# Nanobody design against a Bacillota effector-binding protein

The target is a Bacillota protein annotated as "transcription activator effector binding", and the sequence used may be a single domain of it.

Target sequence: MIESGKEFIMENVLSLRKKMTQKELDNQLEKIGEFLQNNGATQAGPIVTVTFGIETKEREPLLDMEILVPMDKELELSGDYVFKPLFRITNAVYARHKGNPADLQRTYNEMILFIQENNLQQITVGYNVLINEPMPGLTLDDMIIDVYIGINPNIL

Starting nanobody (VHH): QVQLQESGGGLVQAGGSLRLSCTTSGLISSINTYSWFRQAPGEEREFVGAIDGRDGSTDYADSVKGRFTISRDNAKNTFYLQMNSLKTEDTAVYYCAAWEAGKYPYAGVTYYWGQGTQVTVSS

The predicted pose of the binder on its target:
Amino acid sequence: MIESGKEFIMENVLSLRKKMTQKELDNQLEKIGEFLQNNGATQAGPIVTVTFGIETKEREPLLDMEILVPMDKELELSGDYVFKPLFRITNAVYARHKGNPADLQRTYNEMILFIQENNLQQITVGYNVLINEPMPGLTLDDMIIDVYIGINPNIL
Amino acid sequence: QVQLQESGGGLVQAGGSLRLSCTTSGLISSINTYSWFRQAPGEEREFVGAIDGRDGSTDYADSVKGRFTISRDNAKNTFYLQMNSLKTEDTAVYYCAAWEAGKYPYAGVTYYWGQGTQVTVSS
Repeated sequence: MIESGKEFIMENVLSLRKKMTQKELDNQLEKIGEFLQNNGATQAGPIVTVTFGIETKEREPLLDMEILVPMDKELELSGDYVFKPLFRITNAVYARHKGNPADLQRTYNEMILFIQENNLQQITVGYNVLINEPMPGLTLDDMIIDVYIGINPNIL
Repeated sequence: QVQLQESGGGLVQAGGSLRLSCTTSGLISSINTYSWFRQAPGEEREFVGAIDGRDGSTDYADSVKGRFTISRDNAKNTFYLQMNSLKTEDTAVYYCAAWEAGKYPYAGVTYYWGQGTQVTVSS
């Protein structure tokens, strides 16, 4: 079910923006988890991933992406990690993807059609909210990913 | 759903040649790259070579340059790995793979893998 006018908010967000392969993404998620543990912080909500572009001339695709991890407290960050006190998406088109992430493009295509049919103007890329993270006992077919696409609130 | 299936594996003597095929089934309109990987027992899967889905340019691991050639037949939805001057070190399970990039607003990248075919090079 696709809905409009949705909002998503996170506080005390660790942000990493980097071009990376899928293997590098897995490594970065591990590093972020270790960093939080070493600094006495914990993940306070779902991880959000965002892809802004894909470079296709490498042996593997390089994704220009951002990883957003809500923390249970503010930390002083350095290096490649940027602190965002607030991450907010307002007036979004929303869909829940249930199943294998390999099919996620189908969910995105349905959302684009909804946007077009309702004469809405998309103003952001898609934000993937990882509702259940990969864990022992979960298969890829069991994943739940909420997708938010920001809409221009000023369209008549 | 897209499926990849390798064929052409087998036993060959060192110095010999072998051609692997990878046939795609299902509707794929925008594959970015077709690739070959291999994995020897107890080792990590390693890149062998790739062919760009649009312009046909190729890239090869140093260990196979000059001996292996990737080609594609779009009419048959098939791509190939021609392996010449085979060495015992080339013994591995060979996998074909493909990937396609998502479209704006980018869901991500979709990867497709074959099940693998055994190549054994005897001395």

The site has two sides. One consists of the target's strand from Thr51 to Thr56, the turn carrying Arg59, and a strand with Pro61 and Leu63. The other is the target's helix bearing Leu104, Gln105, Tyr108 and Ile112, near a loop with Val125 and Gly126. The starting binder reaches both sides with CDR3, while its CDR2 and framework meet target Arg59.

Every structure and binding effect described here is computed, not measured. Numbering is sequential along each chain and follows no antibody scheme. Replacements are always in the binder. Each design is made from the reference, the best design so far, and compared with it.

## The CDR3 tip between strand and helix

The T33Q/G102P/A107F variant is built from the starting binder and is predicted to be the weaker of the two. In the reference, Thr33 has no steady contact, Gly102 brushes target Ile54 and Gln105, and Ala107 rests against target Leu104, Gln105 and Tyr108. The variant has no reliable pose. A phenyl ring may crowd the helix, though proline could also distort the loop.

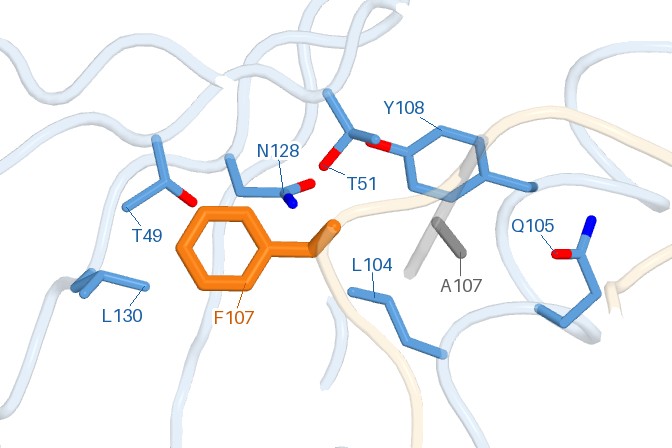
A107F overlaid on the reference pose near target Leu104, Gln105 and Tyr108, with the old side chain gray, the new one orange and target residues blue. These views use one predicted model apiece and draw its polar contacts as dashes; a bond that most other predictions lack is treated as absent in the text.

The binder bearing N32R/Y106E is predicted to engage the target more tightly than the reference does. Arg32 packs against target Thr56, which Asn32 only grazed. Tyr106 lay along target Thr51 to Ile54, but Glu106 sits by target Tyr108, Val125 and Gly126. It hydrogen bonds to the backbone of Gly126, and its own backbone bonds to target Asn128.

The neighbors rearrange too. Binder Pro105 moves onto target Ile54 as binder Ala101 leaves it, and binder Tyr104 gains hydrogen bonds to target Gln105 and Asn109. This new seating of CDR3 plausibly explains the gain, although neither replacement is tested alone. Both are carried forward.

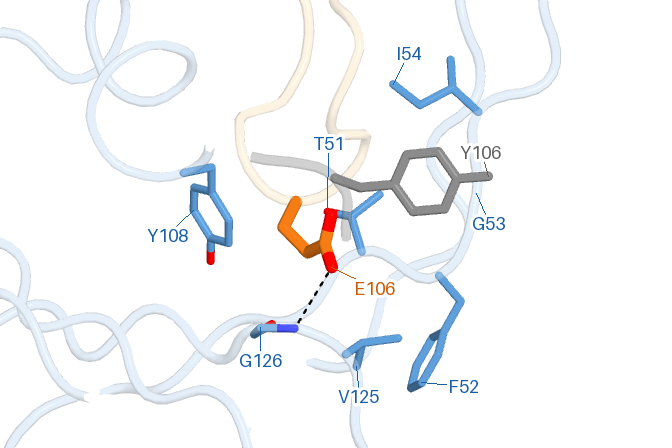
Y106E with target Thr51 to Ile54, Tyr108, Val125 and Gly126.

With D52H/Y104R/A107G included, the binder is expected to underperform the reference. It adopts a different pose, in which His52 only skims target Thr56 and the salt bridge from Asp52 to target Lys57 is gone. Arg104 abandons the target helix contacts of Tyr104 to touch target Gln22 and pair with target Asp26. Gly107 lacks alanine's packing against target Leu104 and Gln105 and just grazes target Asn128. The new salt bridge apparently does not repay these losses.

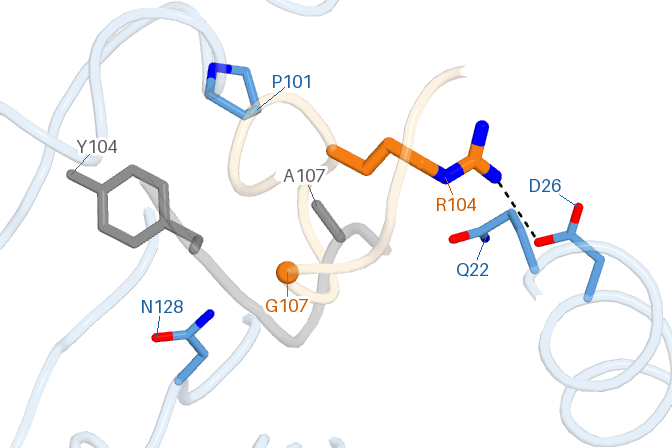
Y104R/A107G near target Gln22, Asp26 and Asn128, with the old binder overlaid on the new pose.

The P105D/Y111R variant is computed to be a far weaker binder than the reference, with no dependable pose. Reference Pro105 lies on target Gly53 and Ile54, and Tyr111 on target Pro61. Both replacements put a charge where a ring covered nonpolar surface, which is probably costly, and losing proline may also loosen the loop.

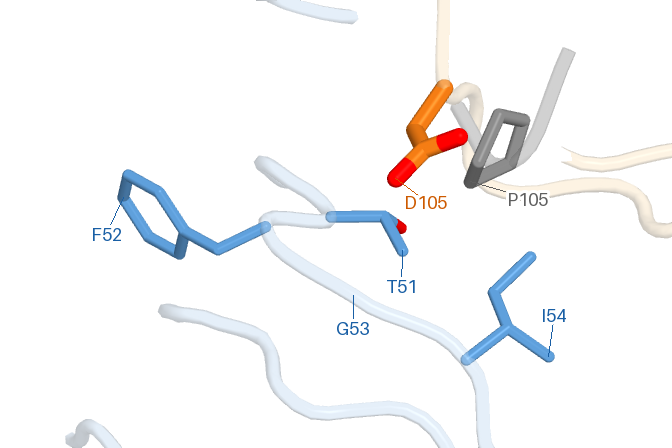
P105D beside target Thr51, Phe52, Gly53 and Ile54.

The binder bearing K103Y/E106W/T110Y is predicted to hold the target far less tightly than the reference does. It cannot be placed with confidence. In the reference, the Lys103 backbone bonds to target Gln105, and Thr110 hardly reaches target Ala102. The clearest suspect is Trp106, which is much larger than glutamate and cannot accept a hydrogen bond from the target Gly126 backbone as a carboxylate can.

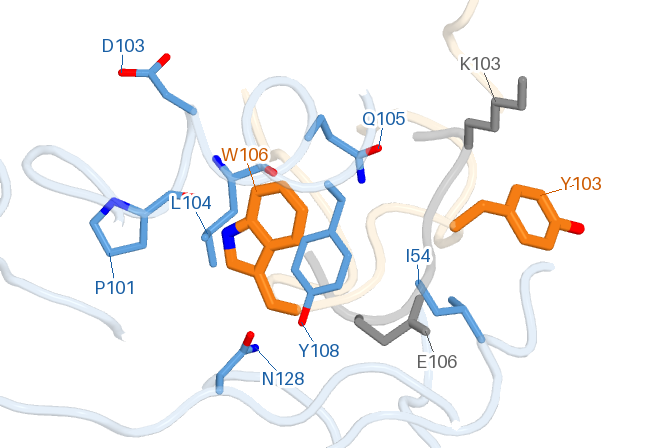
E106W/K103Y overlaid on the reference pose near target Leu104, Gln105, Tyr108 and Asn128.

As long as W99S/A107R/Y111R is included, the binder is expected to fall far short of the reference. No clear pose emerges. Serine removes the broad ring with which Trp99 covers target Thr56 and Pro61, and Arg111 replaces the other aromatic partner of Pro61. Arg107 brings a long, charged chain to alanine's place beside target Leu104. Any of these could unseat CDR3.

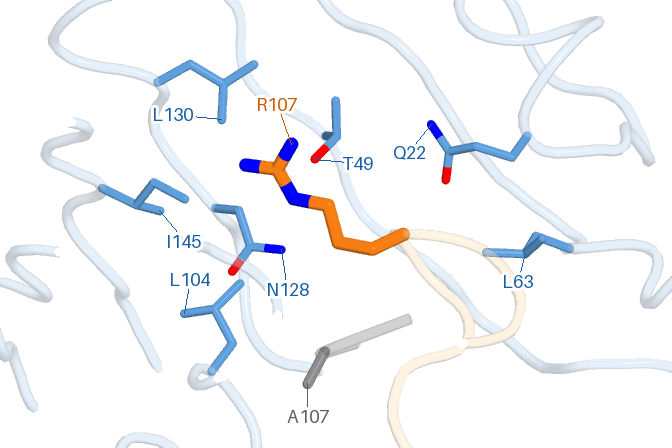
A107R overlaid on the reference pose near target Leu63, Leu104, Asn128 and Leu130.

The D52N/K103E/E106Y variant is modelled as a weaker binder than the reference. Asn52 loses the salt bridge to target Lys57, and Glu103 no longer contacts the target steadily, whereas Lys103 bonded to target Gln105. Tyr106 returns to target Thr51 to Ile54, giving up glutamate's hydrogen bonds.

The pose shifts with it. Binder Tyr104 leaves target Gln105 and Tyr108 for Val125, and binder Pro105 moves to target Tyr108 and Ile112. This resembles the starting arrangement, suggesting that position 106 decides how the loop sits.

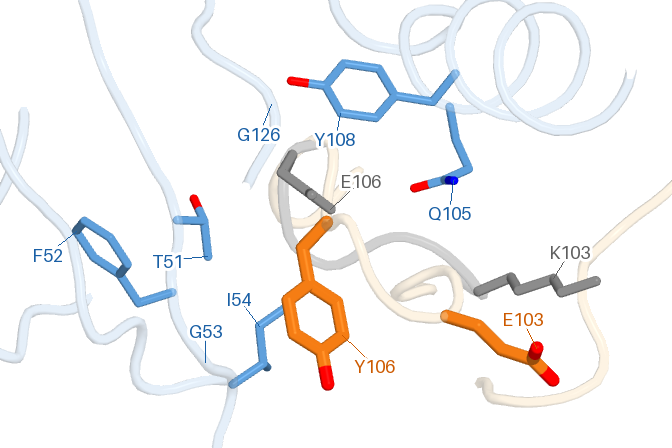
E106Y/K103E with target Thr51 to Ile54, Gln105, Tyr108 and Gly126.

## The helix face at target Gln105 and the turn at target Arg59

The binder bearing T33V/K103P/Y104N is predicted to engage the target far more tightly than the reference does. Val33 packs against target Arg59, whereas Thr33 only brushed target Thr56. Pro103 trades lysine's backbone hydrogen bond to target Gln105 for packing against it. Asn104 gives up tyrosine's reach to target Asn109 and Ile112, but stays against target Gln105 and Tyr108, keeps the backbone bond to Gln105 and adds a second bond to it.

Elsewhere, binder Arg32 gains a hydrogen bond to the target Ile54 backbone. Binder Trp99 picks up target Glu60 and bonds to the target Arg59 backbone, while binder Tyr60 loses its bond to Arg59. A stiffer loop with a compact polar residue against the helix may seat the whole binder better, but the credit cannot be divided. All three replacements enter the reference.

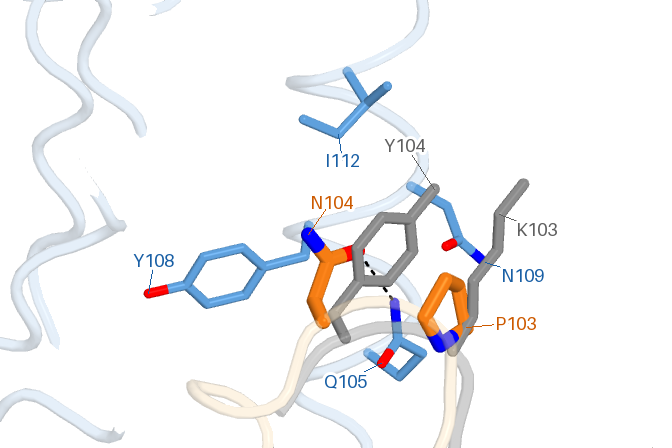
Y104N/K103P beside target Gln105, Tyr108, Asn109 and Ile112.

## The strands and the CDR3 residues around them

With W99Y/G102A/P105T included, the binder is expected to underperform the reference by a wide margin. Its pose is unresolved. Reference Trp99 spans target Ile54, Thr56, Glu60 and Pro61, and tyrosine probably cannot match both that coverage and the bond to the target Arg59 backbone. Thr105 removes the ring lying along target Thr51 to Ile54. Gly102 had only a faint contact with target Gln105 to lose.

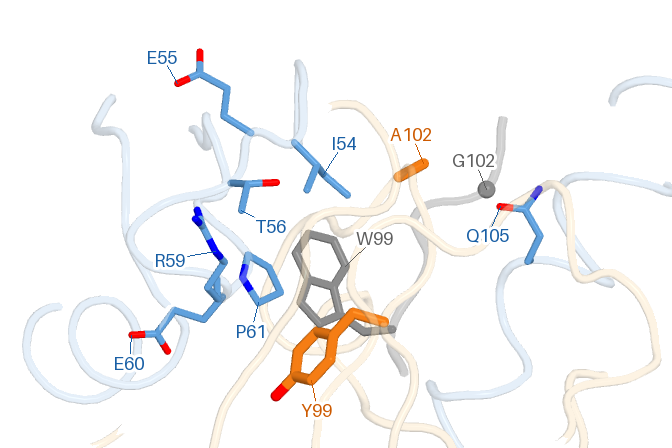
W99Y/G102A overlaid on the reference pose near target Ile54, Thr56, Arg59, Pro61 and Gln105.

The P105D/E106R/G108D variant is predicted to be a much weaker binder than the reference and has no trustworthy pose. Asp105 again replaces the proline on the target strand. Arg106 puts a hydrogen bond donor where glutamate likely acts as an acceptor for the target Gly126 backbone. Asp108 adds charge where glycine grazes the nonpolar target Ile54.

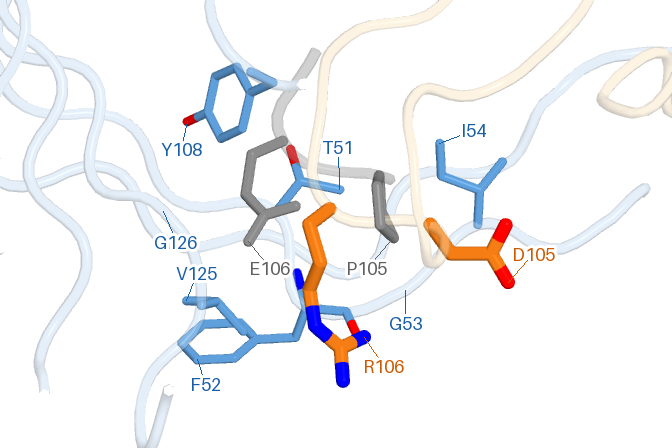
E106R/P105D with target Thr51 to Ile54, Tyr108 and Gly126.

The binder bearing R32P/A50L/G108N is computed to engage the target far less tightly than the reference does. Its placement is uncertain. Proline cannot supply the hydrogen bond from Arg32 to the target Ile54 backbone, and leucine may overfill the space Ala50 occupies against target Arg59. Asn108 adds a side chain near target Ile54, where the loop may need glycine's small size or backbone freedom.

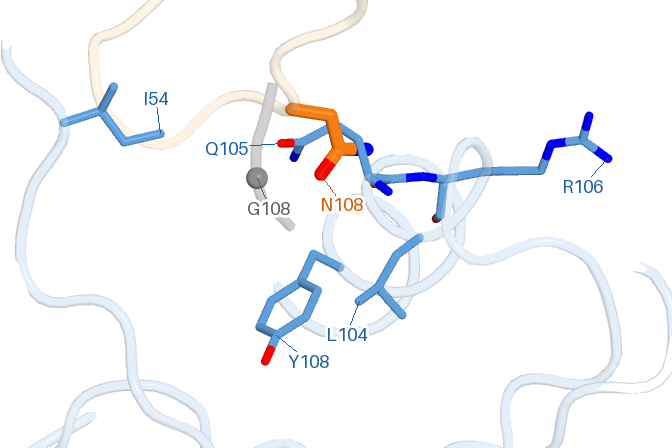
G108N overlaid on the reference pose near target Ile54, Leu104, Gln105 and Tyr108.

As long as E106F/A107F is included, the binder is expected to trail far behind the reference. No convincing pose is found. Phe106 has no polar group to bond to target Gly126, and Phe107 is much bulkier than the alanine against target Leu104 and Gln105. Extra hydrophobic surface seems no substitute for fit here.

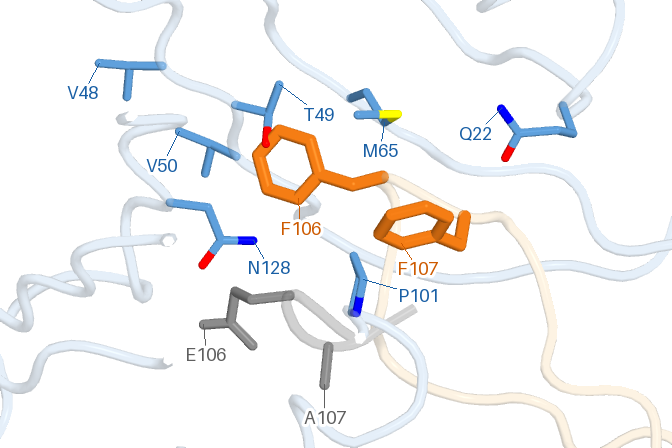
E106F/A107F overlaid on the reference pose near target Val48, Thr49, Val50 and Asn128.

The W99V/A101V/V109W variant is modelled as a far weaker binder than the reference, without a settled pose. Val99 loses tryptophan's wide contact and its bond to the target Arg59 backbone. Reference Ala101 and Val109 both touch target Ile54, with Val109 also on target Pro61. Enlarging them could cause crowding, but the loss of Trp99 may be explanation enough.

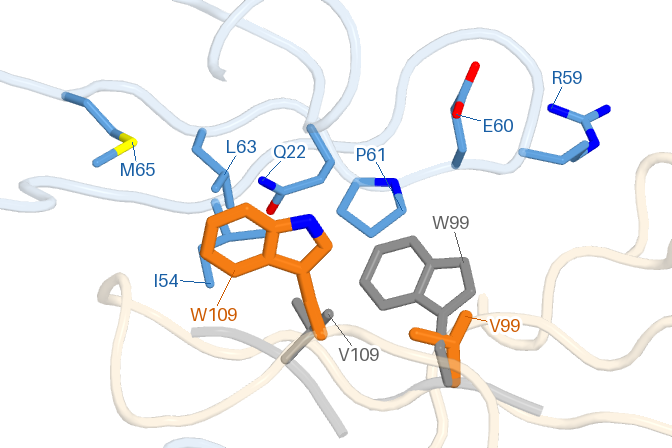
W99V/V109W overlaid on the reference pose near target Ile54, Arg59, Pro61 and Leu63.

The binder bearing D59S/G108V is predicted to hold the target much less tightly than the reference does. It too lacks a reliable pose. Binder Asp59 lies against target Arg59, and serine removes that complementary charge. Gly108 hardly touches target Ile54, so its contacts explain little, but a branched valine may be incompatible with the loop's shape.

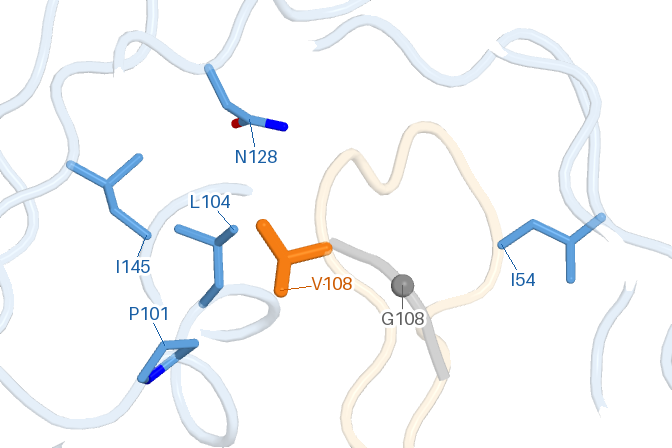
G108V near target Ile54, Pro101, Leu104 and Asn128.

With G53A/G102M/V109Y included, the binder is expected to outbind the reference. Met102 packs against target Gln105, which glycine only brushed. Tyr109 covers target Pro61 and Leu63, whereas valine touched Ile54 and Pro61. Binder position 53 has no steady contact before or after. Binder Pro105 loses target Ile54, and binder Tyr111 stops packing on target Pro61. The larger side chains at 102 and 109 plausibly fill spare room, though neither is isolated. All three replacements are kept.

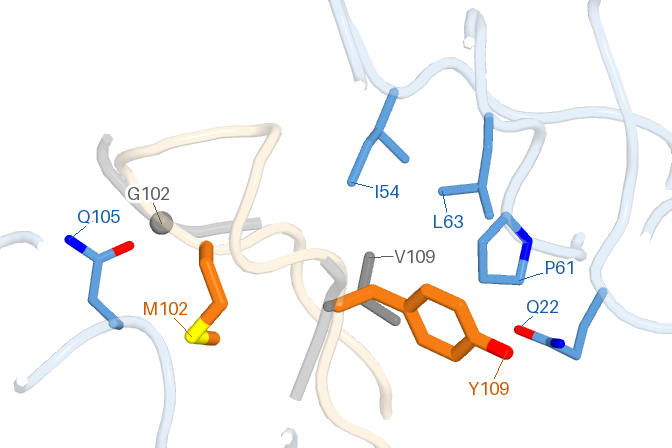
V109Y/G102M with target Ile54, Pro61, Leu63 and Gln105.

## CDR1, CDR2 and the CDR3 contacts on both sides

The V33Q/E106F/A107G variant is predicted to be a far weaker binder than the reference, and its position on the target is unclear. Gln33 replaces the compact nonpolar contact with target Arg59, Phe106 forfeits the side-chain bond to target Gly126, and Gly107 removes the methyl group against target Leu104 and Gln105. Phe106 has now fared badly beside both a large and a tiny neighbor, which points toward the loss of glutamate.

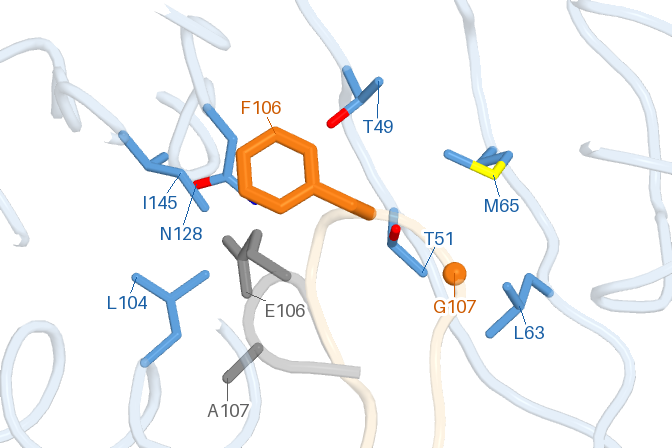
E106F/A107G overlaid on the reference pose near target Thr51, Leu63, Leu104 and Asn128.

The binder bearing R32F/Y109T is computed to engage the target far less tightly than the reference does. No pose is well supported. Phenylalanine cannot make arginine's hydrogen bond to the target Ile54 backbone, and threonine is probably too short and polar to cover target Pro61 and Leu63 as tyrosine does.

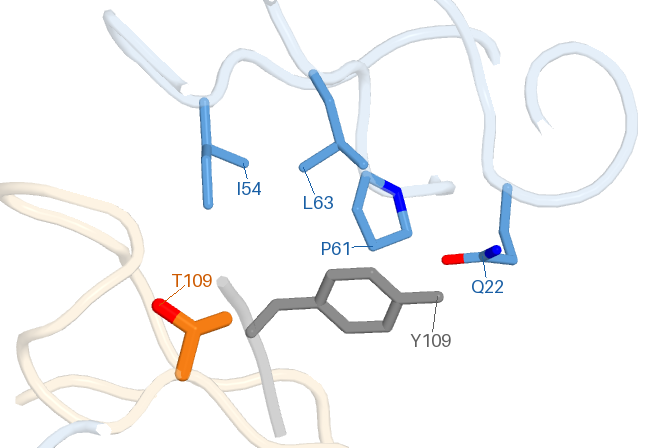
Y109T overlaid on the reference pose near target Ile54, Pro61 and Leu63.

As long as T58I/D59R/N104K is included, the binder is expected to underperform the reference greatly. It has no dependable pose. Binder Thr58 had no steady contact, but binder Asp59 lightly touched target Glu58 and Arg59, and an arginine there may be repelled by the latter. Lys104 replaces the short amide that bonds to target Gln105 and fits against target Tyr108, probably with a poorer fit.

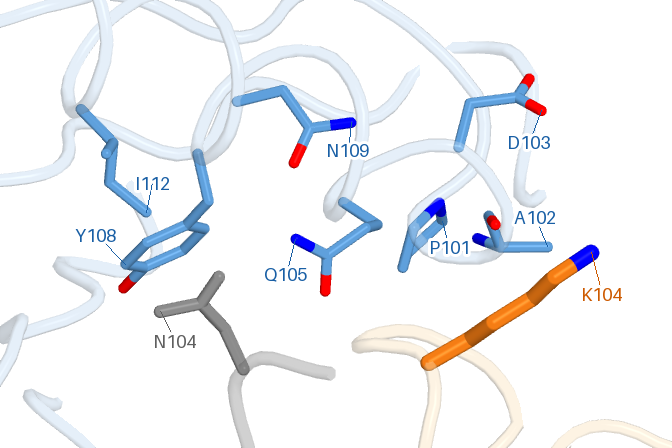
N104K overlaid on the reference pose near target Gln105, Tyr108 and Asn109.

## What the predictions favor

The best design carries N32R/T33V/G53A/G102M/K103P/Y104N/Y106E/V109Y. It is predicted to bind far better than the starting nanobody, and its interface is modelled with confidence.

Best design: QVQLQESGGGLVQAGGSLRLSCTTSGLISSIRVYSWFRQAPGEEREFVGAIDARDGSTDYADSVKGRFTISRDNAKNTFYLQMNSLKTEDTAVYYCAAWEAMPNPEAGYTYYWGQGTQVTVSS

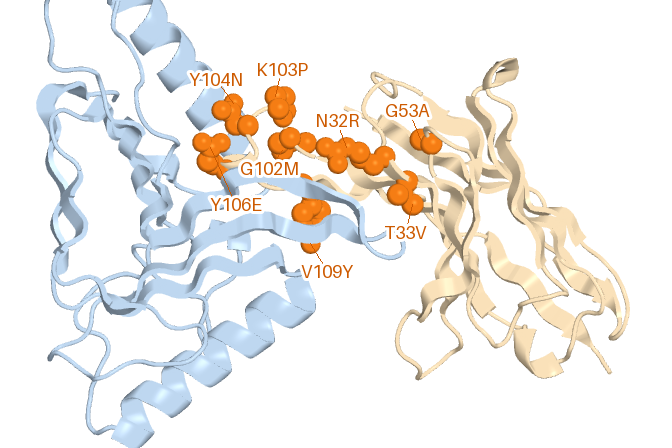
The whole final complex, with the target pale blue, the binder pale orange and side chains that differ from the start as orange spheres.

The predictions favor a CDR3 that grips both sides of the site. Toward the target helix, that means Met102 and Pro103 against Gln105, a short amide at 104 to hydrogen bond with it, and alanine at 107 beside Leu104. Glutamate at 106 bonds to the target Gly126 backbone and appears to set the loop's seating.

On the target strands, rings and small nonpolar groups are favored: Trp99 across Ile54, Thr56 and Pro61, Ala101 on Ile54, Pro105 along Thr51 to Gly53, and Tyr109 on Pro61 and Leu63. Binder Tyr111 hydrogen bonds to target Glu60. Outside CDR3, Arg32 bonds to the target Ile54 backbone, while the compact Val33 and Ala50 meet target Arg59.

Since replacements always come in groups, the cautions for single positions are inferences. The predictions disfavor shrinking Trp99, replacing Pro105, placing aromatics or arginine at 106, changing the size of Ala107, giving Gly108 a side chain, removing the acid at binder position 59, and putting long basic residues at 104 or 111.